Target: TetR family transcriptional regulator C-terminal domain-containing protein, from Acanthopleuribacteraceae

Target sequence: MKQDTKRLLLEKGLEILTRKGFNNTGIQEVLSAVGVPKGSFYHYFKSKEDFGLQVVDYYAQTSIDRMDRFMKDEAFPPLERLRRFFENAVKEMKENEFCGGCFIGNMSQEMGDLSESFEKKLERKWQASRSCIAHCLIAARQAGDLKLTCDADDLADFLLNAWQGALMRMKVTKSADPLELYLQIVFVDLLK

Starting minibinder sequence: GITIEDLYDFAEKQGLFPAVDDAFDNAKDMDDLLDRFERVADDDDNDDDTRLVARALVYLIRNS

Computed backbone of the complex, before any changes:
Amino acid sequence: MKQDTKRLLLEKGLEILTRKGFNNTGIQEVLSAVGVPKGSFYHYFKSKEDFGLQVVDYYAQTSIDRMDRFMKDEAFPPLERLRRFFENAVKEMKENEFCGGCFIGNMSQEMGDLSESFEKKLERKWQASRSCIAHCLIAARQAGDLKLTCDADDLADFLLNAWQGALMRMKVTKSADPLELYLQIVFVDLLK
Amino acid sequence: GITIEDLYDFAEKQGLFPAVDDAFDNAKDMDDLLDRFERVADDDDNDDDTRLVARALVYLIRNS
């Protein structure tokens, strides 16, 4: 009903904002994709910025839960949980023909300097992602599978940063090559 | 205070002139919307009715 409409707006917003960015997307484009009038938009969202911030919240709700399910899958050793998460991400990028990339990464580059509200909310999302990965790295070290002694949070940040660099290159190579290089360096050479 | 929804309802009742509708479509927030309405009102290339509605919207924002 009305909650279904709001959810559809957020879902379509996530799709469009990931590919085109916040400033390059008009409200009408999202509305047309869902089939609702612009007056209805303002019943759900106070402004375009409020909409964008709620799309970030919507993404965080779904993506962190998915990441956490990989990191807690006790059928696999901790480093394999992490590998499987990124391998699945590579598969998703192939399915999307190497377009779009990462919503949080794209928004961070576009909005980090333009909006304090986006800056603060996006940083909280990065911290949550870092924590997920760091807990998995700690588990790997405790199991004796990871010999690196650097801080787990710092290593998790590095892995996330390197992934964003790989995604950036993917968007202009239109190939899996930067992502496969990430997997090779991280899981064969680095995380031992 | 007055919301963007209130402003949109007002503009819609006036006929939702294209330049005004475009301001709503692209504005980040209320401050950006005000700036855009001011530009619409000051642009001699816009017709009289469009500029009048834009001035009314500016007035509503500033006086509520």

All structures and binding effects described here are computed predictions, not measurements.

## Variant 1: I4->R and A27->L

Binder I4, in helix 1, rests against target Y42 and S47, while binder loop residue A27 grazes target K48. Together, I4->R and A27->L are predicted to be very harmful, so the starting design remains the incumbent. The variant cannot be placed reliably on the target. Arginine may suit the aromatic contact less well than a compact hydrophobe, but either edit could be responsible.

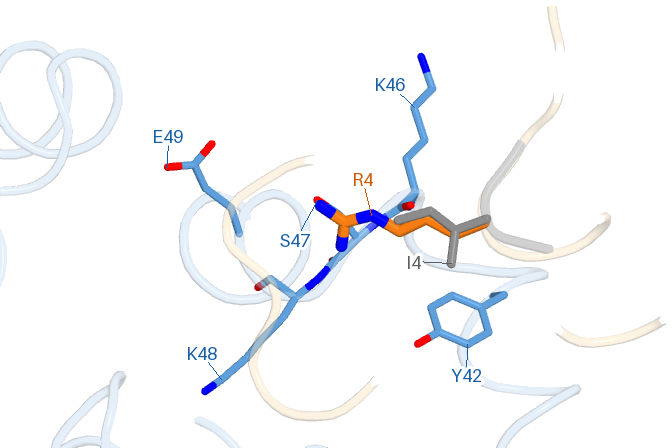
I4->R is overlaid on the incumbent's pose, with the old side chain gray, the new one orange, and target Y42, S47 and their neighbors blue. Here and below, any dashes link polar atoms that lie close in one sampled model; the discussion ignores those that don't recur across predictions.

## Variant 2: D21->E and A27->K

In helix 2, binder D21 forms a salt bridge and a backbone hydrogen bond with target K38. D21->E lengthens this acid, and A27->K adds a positive charge near target K48. The pair is computed to be strongly unfavorable, and no clear binding mode emerges. Altered salt-bridge geometry and repulsion between lysines are both plausible causes.

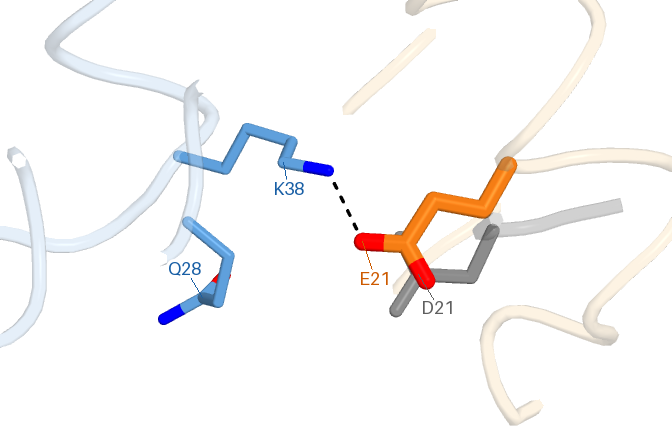
D21->E is shown with target Q28 and K38.

## Variant 3: F24->L

F24->L replaces a helix 2 residue that lies against target Y42 and shares a backbone hydrogen bond with it. This single edit is predicted to be very harmful. The binder's placement becomes uncertain, suggesting that leucine lacks the size or flat shape needed to support this patch.

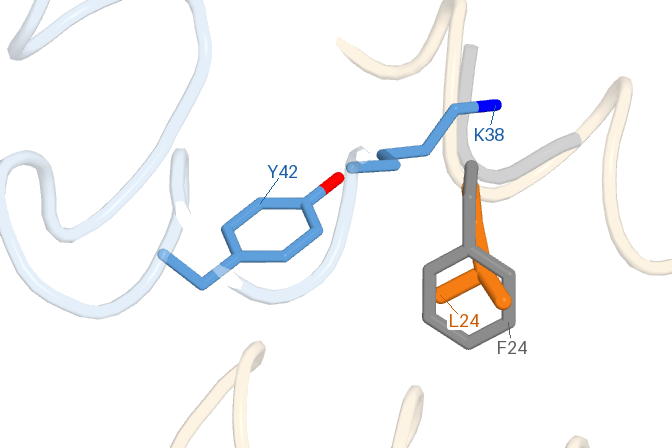
F24->L is overlaid on the incumbent's pose beside target K38 and Y42.

## Variant 4: Y8->F and N26->D

Y8->F removes the hydroxyl from a helix 1 ring that covers target K38, G39 and Y42. N26->D puts an acid where the binder lightly contacts target G26 and K48. The computed effect is strongly unfavorable, with no dependable complex. The hydroxyl may matter, but its loss cannot be separated from the added charge.

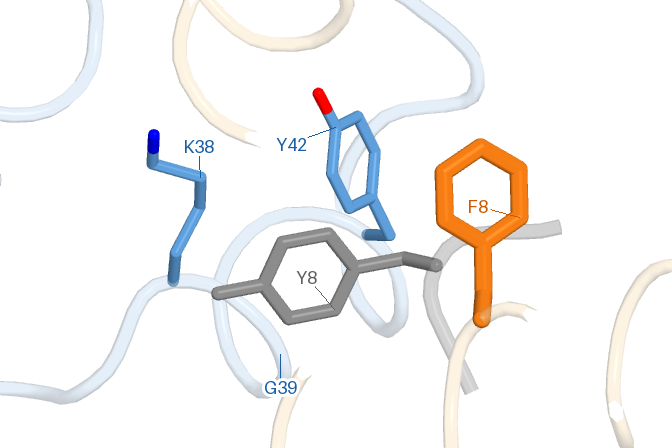
Y8->F is overlaid on the incumbent's pose near target K38, G39 and Y42.

## Variant 5: I4->R and D21->W

I4->R again alters the contact with target Y42 and S47, now alongside D21->W, which replaces the acid paired with target K38. The combination is predicted to be highly harmful and leaves the interface undefined. Tryptophan cannot form the salt bridge, though the arginine may also contribute.

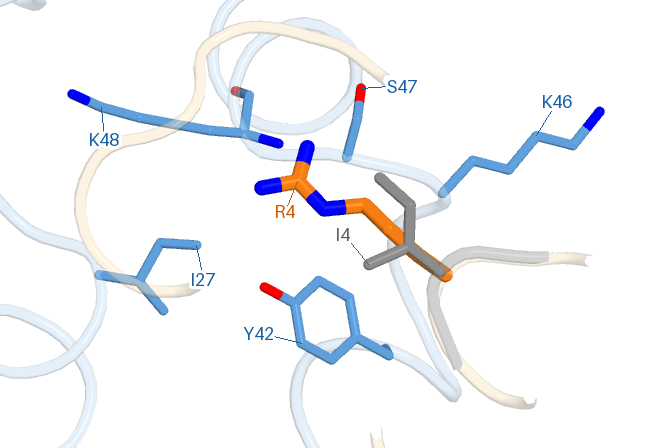
I4->R is overlaid on the incumbent's pose near target Y42, K46 and S47.

## Variant 6: D25->M

Binder D25, in helix 2, contacts target G26 and Q28, hydrogen-bonds to the backbone of target I27 and Q28, and forms a salt bridge with target K38. D25->M is computed to be unfavorable. No reliable placement results, probably because methionine can replace neither the charge nor the side-chain hydrogen bonds.

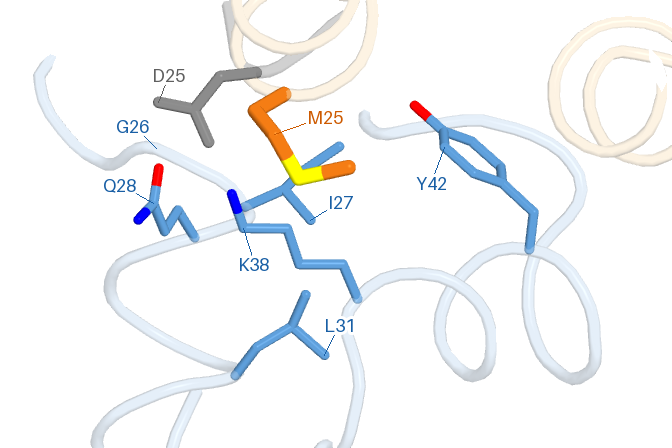
D25->M is shown with target G26, I27, Q28 and K38.

## Variant 7: Y8->E and D21->N

Y8->E swaps the ring over target K38, G39 and Y42 for an acid, while D21->N neutralizes a salt-bridge partner of target K38. These edits are predicted to be very harmful. The complex is too uncertain to interpret, although losing both aromatic surface and an ion pair is a reasonable explanation.

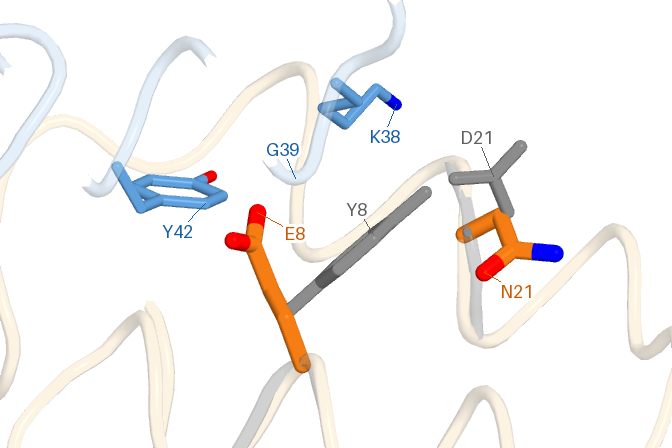
Y8->E and D21->N are overlaid on the incumbent's pose by target K38, G39 and Y42.

## Variant 8: E5->K and N26->R

Binder E5 leans on target Y42, and binder N26 skims target G26 and K48. Making both basic, through E5->K and N26->R, is computed to be favorable, and this variant becomes the incumbent.

Binder K5 keeps the contact with target Y42, while R26 extends its light contacts to target N23, N24 and T25. Binder F24 loses its close fit against target Y42. Arginine's longer reach may help, as may reducing the binder's large negative charge, but neither edit is tested alone.

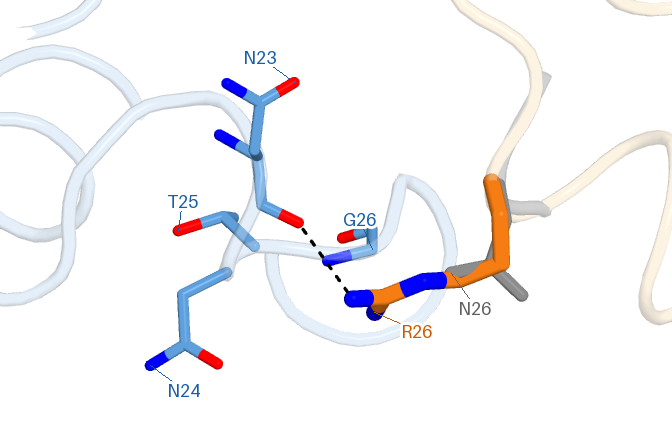
N26->R is shown with target N23, N24, T25 and G26.

## Variant 9: D29->N and D31->S

D29->N neutralizes a binder loop acid close to target E49. D31->S removes another in helix 3, which has no persistent target contact. Predicted to be helpful, both edits are carried forward. Binder N29 now hydrogen-bonds to target E49, while S31 stays out of contact. Replacing repulsion with a hydrogen bond is the likely benefit, although D31->S could contribute indirectly.

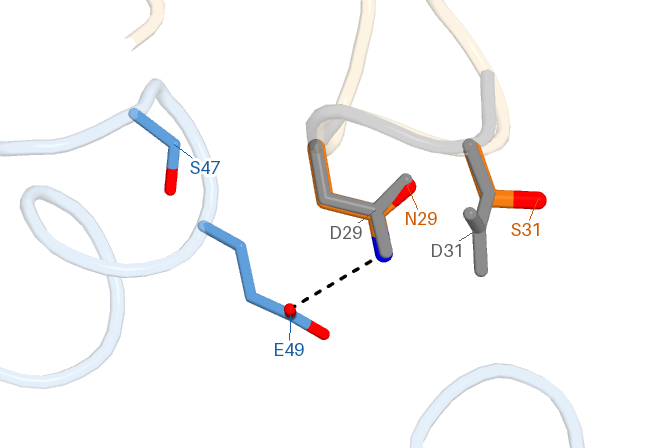
D29->N and D31->S are shown with target S47 and E49.

## Variant 10: I4->Y and K28->E

Binder loop residue K28 lies against target F22 and E49 and hydrogen-bonds to the backbone of target E49 and L114. K28->E reverses its charge, while I4->Y enlarges the side chain meeting target Y42 and S47. The result is computed to be strongly unfavorable, without a well-defined complex. Crowding at binder position 4 or repulsion from target E49 could be responsible.

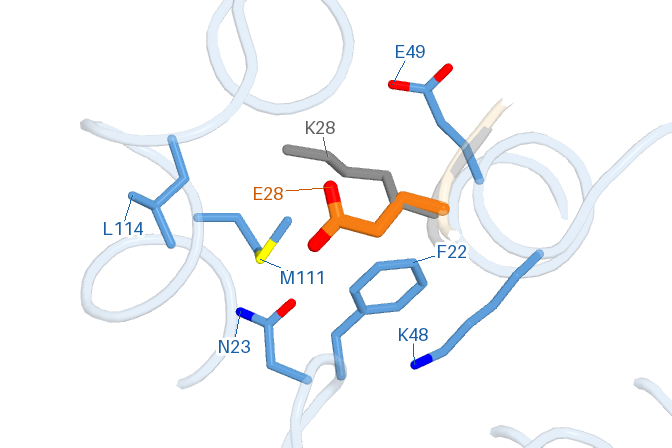
K28->E is shown with target F22, E49 and L114.

## Variant 11: K28->M and N29->S

K28->M removes the charge beside target F22 and E49, and N29->S shortens the residue hydrogen-bonded to target E49. The pair is predicted to be harmless but offers no gain, so the incumbent stays. Binder M28 retains the packing and the backbone bond to target E49 but loses the bond to target L114. Binder S29 only brushes target S47 and E49. Both lost hydrogen bonds thus appear dispensable.

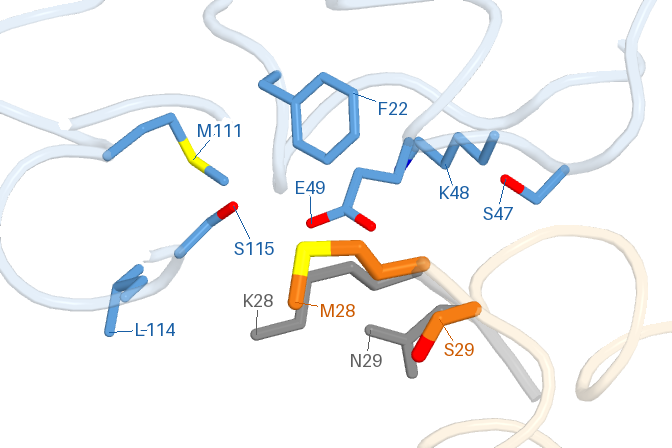
K28->M and N29->S are shown with target F22, S47, E49 and L114.

## Variant 12: D25->S and K28->R

D25->S shortens the residue linking target G26, I27, Q28 and K38, while K28->R keeps a positive charge by target F22 and E49. This variant is computed to be unfavorable. Binder R28 reproduces the lysine's contacts. Binder S25 keeps the hydrogen bonds to target I27 and Q28 but loses the packing with G26 and the salt bridge to K38. Those losses are the likelier cause, consistent with the result for D25->M.

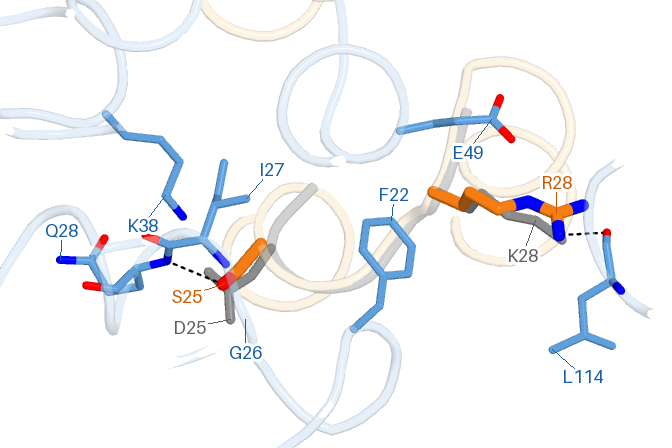
D25->S and K28->R are shown with target F22, I27, Q28, K38 and E49.

## Variant 13: Y8->L

Y8->L puts a branched aliphatic side chain in place of the ring spanning target K38, G39 and Y42. On its own, it is predicted to be very harmful. The binder no longer adopts a convincing orientation, implying that this surface needs tyrosine's broad ring, its hydroxyl, or both.

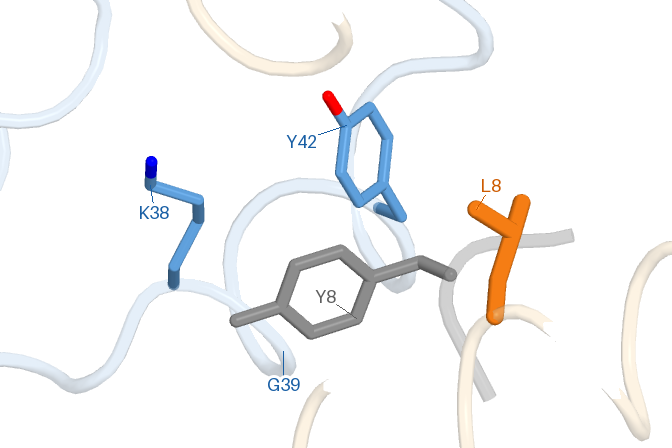
Y8->L is overlaid on the incumbent's pose against target K38, G39 and Y42.

## Variant 14: K28->A

K28->A trims the lysine that contacts target F22, E49 and L114. The edit is computed to be favorable and joins the incumbent.

Binder A28 still meets target F22, keeps the backbone bond to target E49 and gains one to target S47. Binder R26 adds a backbone hydrogen bond to target K48. The lysine's bond to target L114 and packing against E49 disappear, as does the bond from binder N29 to target E49. A small side chain may let the binder settle more closely along the target loop, outweighing these losses.

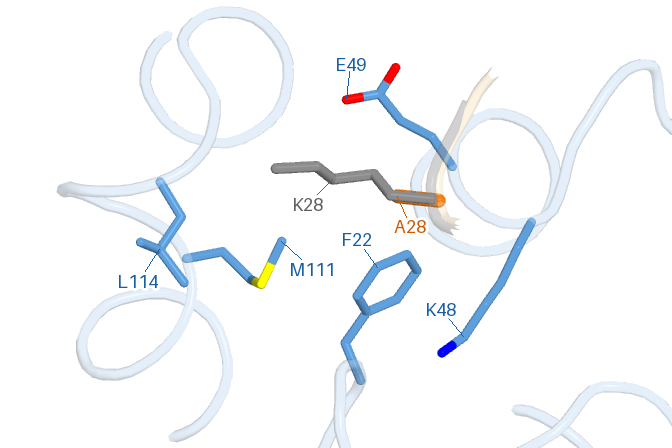
K28->A is shown with target F22, K48, E49 and L114.

## Variant 15: D9->E

D9->E lengthens a helix 1 acid that makes no lasting contact with the target. Its predicted effect is neutral, and the edit is not retained. Binder E9 also stays clear of the target, which, with the unchanged charge, probably explains the result.

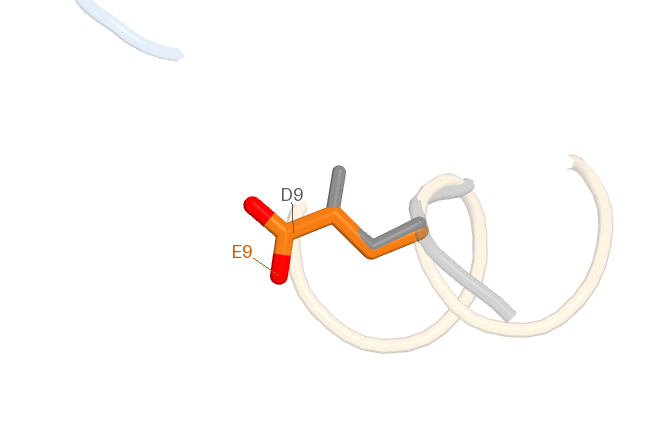
D9->E is shown with no target residue near enough to draw.

## Variant 16: Y8->L and A28->Q

Y8->L removes the ring over target K38, G39 and Y42, while A28->Q enlarges the residue adjoining target F22, S47 and E49. Together they are computed to be strongly unfavorable, and no trustworthy interface forms. Y8->L alone has a similar effect, so little can be inferred about glutamine.

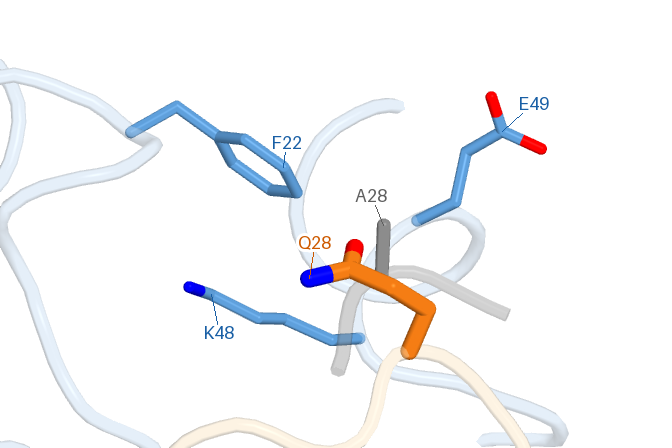
A28->Q is shown with target F22, K48 and E49.

## Variant 17: F24->L and A27->M

In the incumbent, binder F24 has only glancing contact with target I27 and Y42, as does binder A27 with target K48. F24->L with A27->M is predicted to be very harmful. Both new residues keep those light contacts, and binder D25 gains packing against target I27, so the contacts do not explain the loss. Given variant 3, F24 may support the binder's own shape.

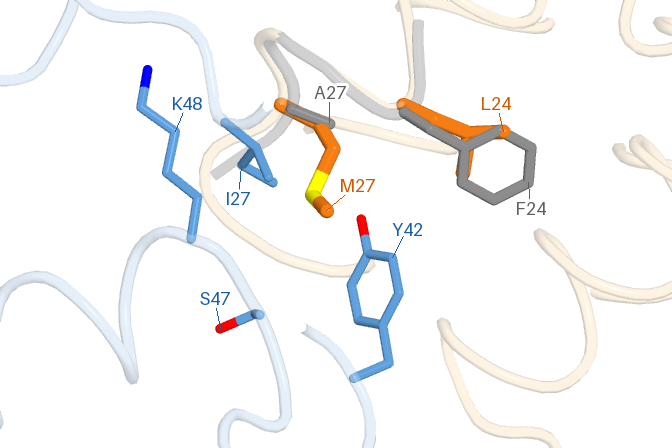
F24->L and A27->M are shown with target I27, Y42, S47 and K48.

## Final design and target preferences

The best design is variant 14, which carries E5->K, N26->R, K28->A, D29->N and D31->S. It is computed to be far more favorable than the start, with a confidently modelled interface.

Final sequence: GITIKDLYDFAEKQGLFPAVDDAFDRAANMSDLLDRFERVADDDDNDDDTRLVARALVYLIRNS

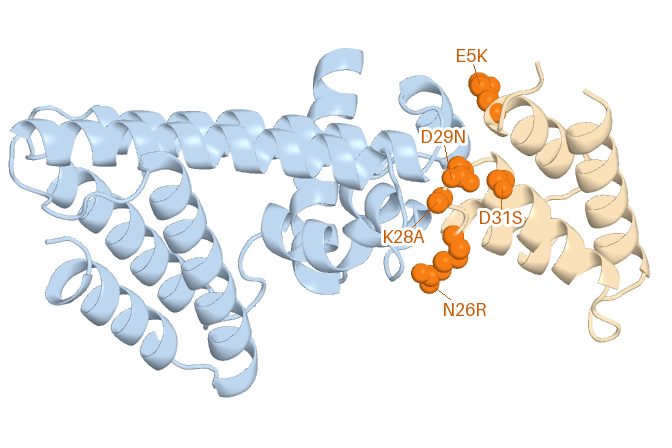
The final complex shows the target in pale blue and the binder in pale orange, with side chains that differ from the start as orange spheres.

The predictions favor a binder that covers the target's K38, G39 and Y42 surface with tyrosine at position 8, and probably meets target Y42 and S47 with a compact hydrophobe such as I4. They favor aspartate at binder position 25, where one side chain engages both target K38 and the backbone of target I27 and Q28. Binder D21 supplies a second salt bridge to that lysine, although the evidence for I4 and D21 comes only from paired edits. Binder F24 is worth keeping despite its modest final contact.

Along the target loop and helix start spanning S47 to E49, the predictions favor alanine at binder position 28 and, less certainly, a neutral polar residue at 29. Basic residues at binder positions 5 and 26 are favored as a pair. The predictions argue against leucine at binder positions 8 or 24 and removing the acid at 25, and more tentatively against enlarging binder A27 or placing negative charge beside target E49.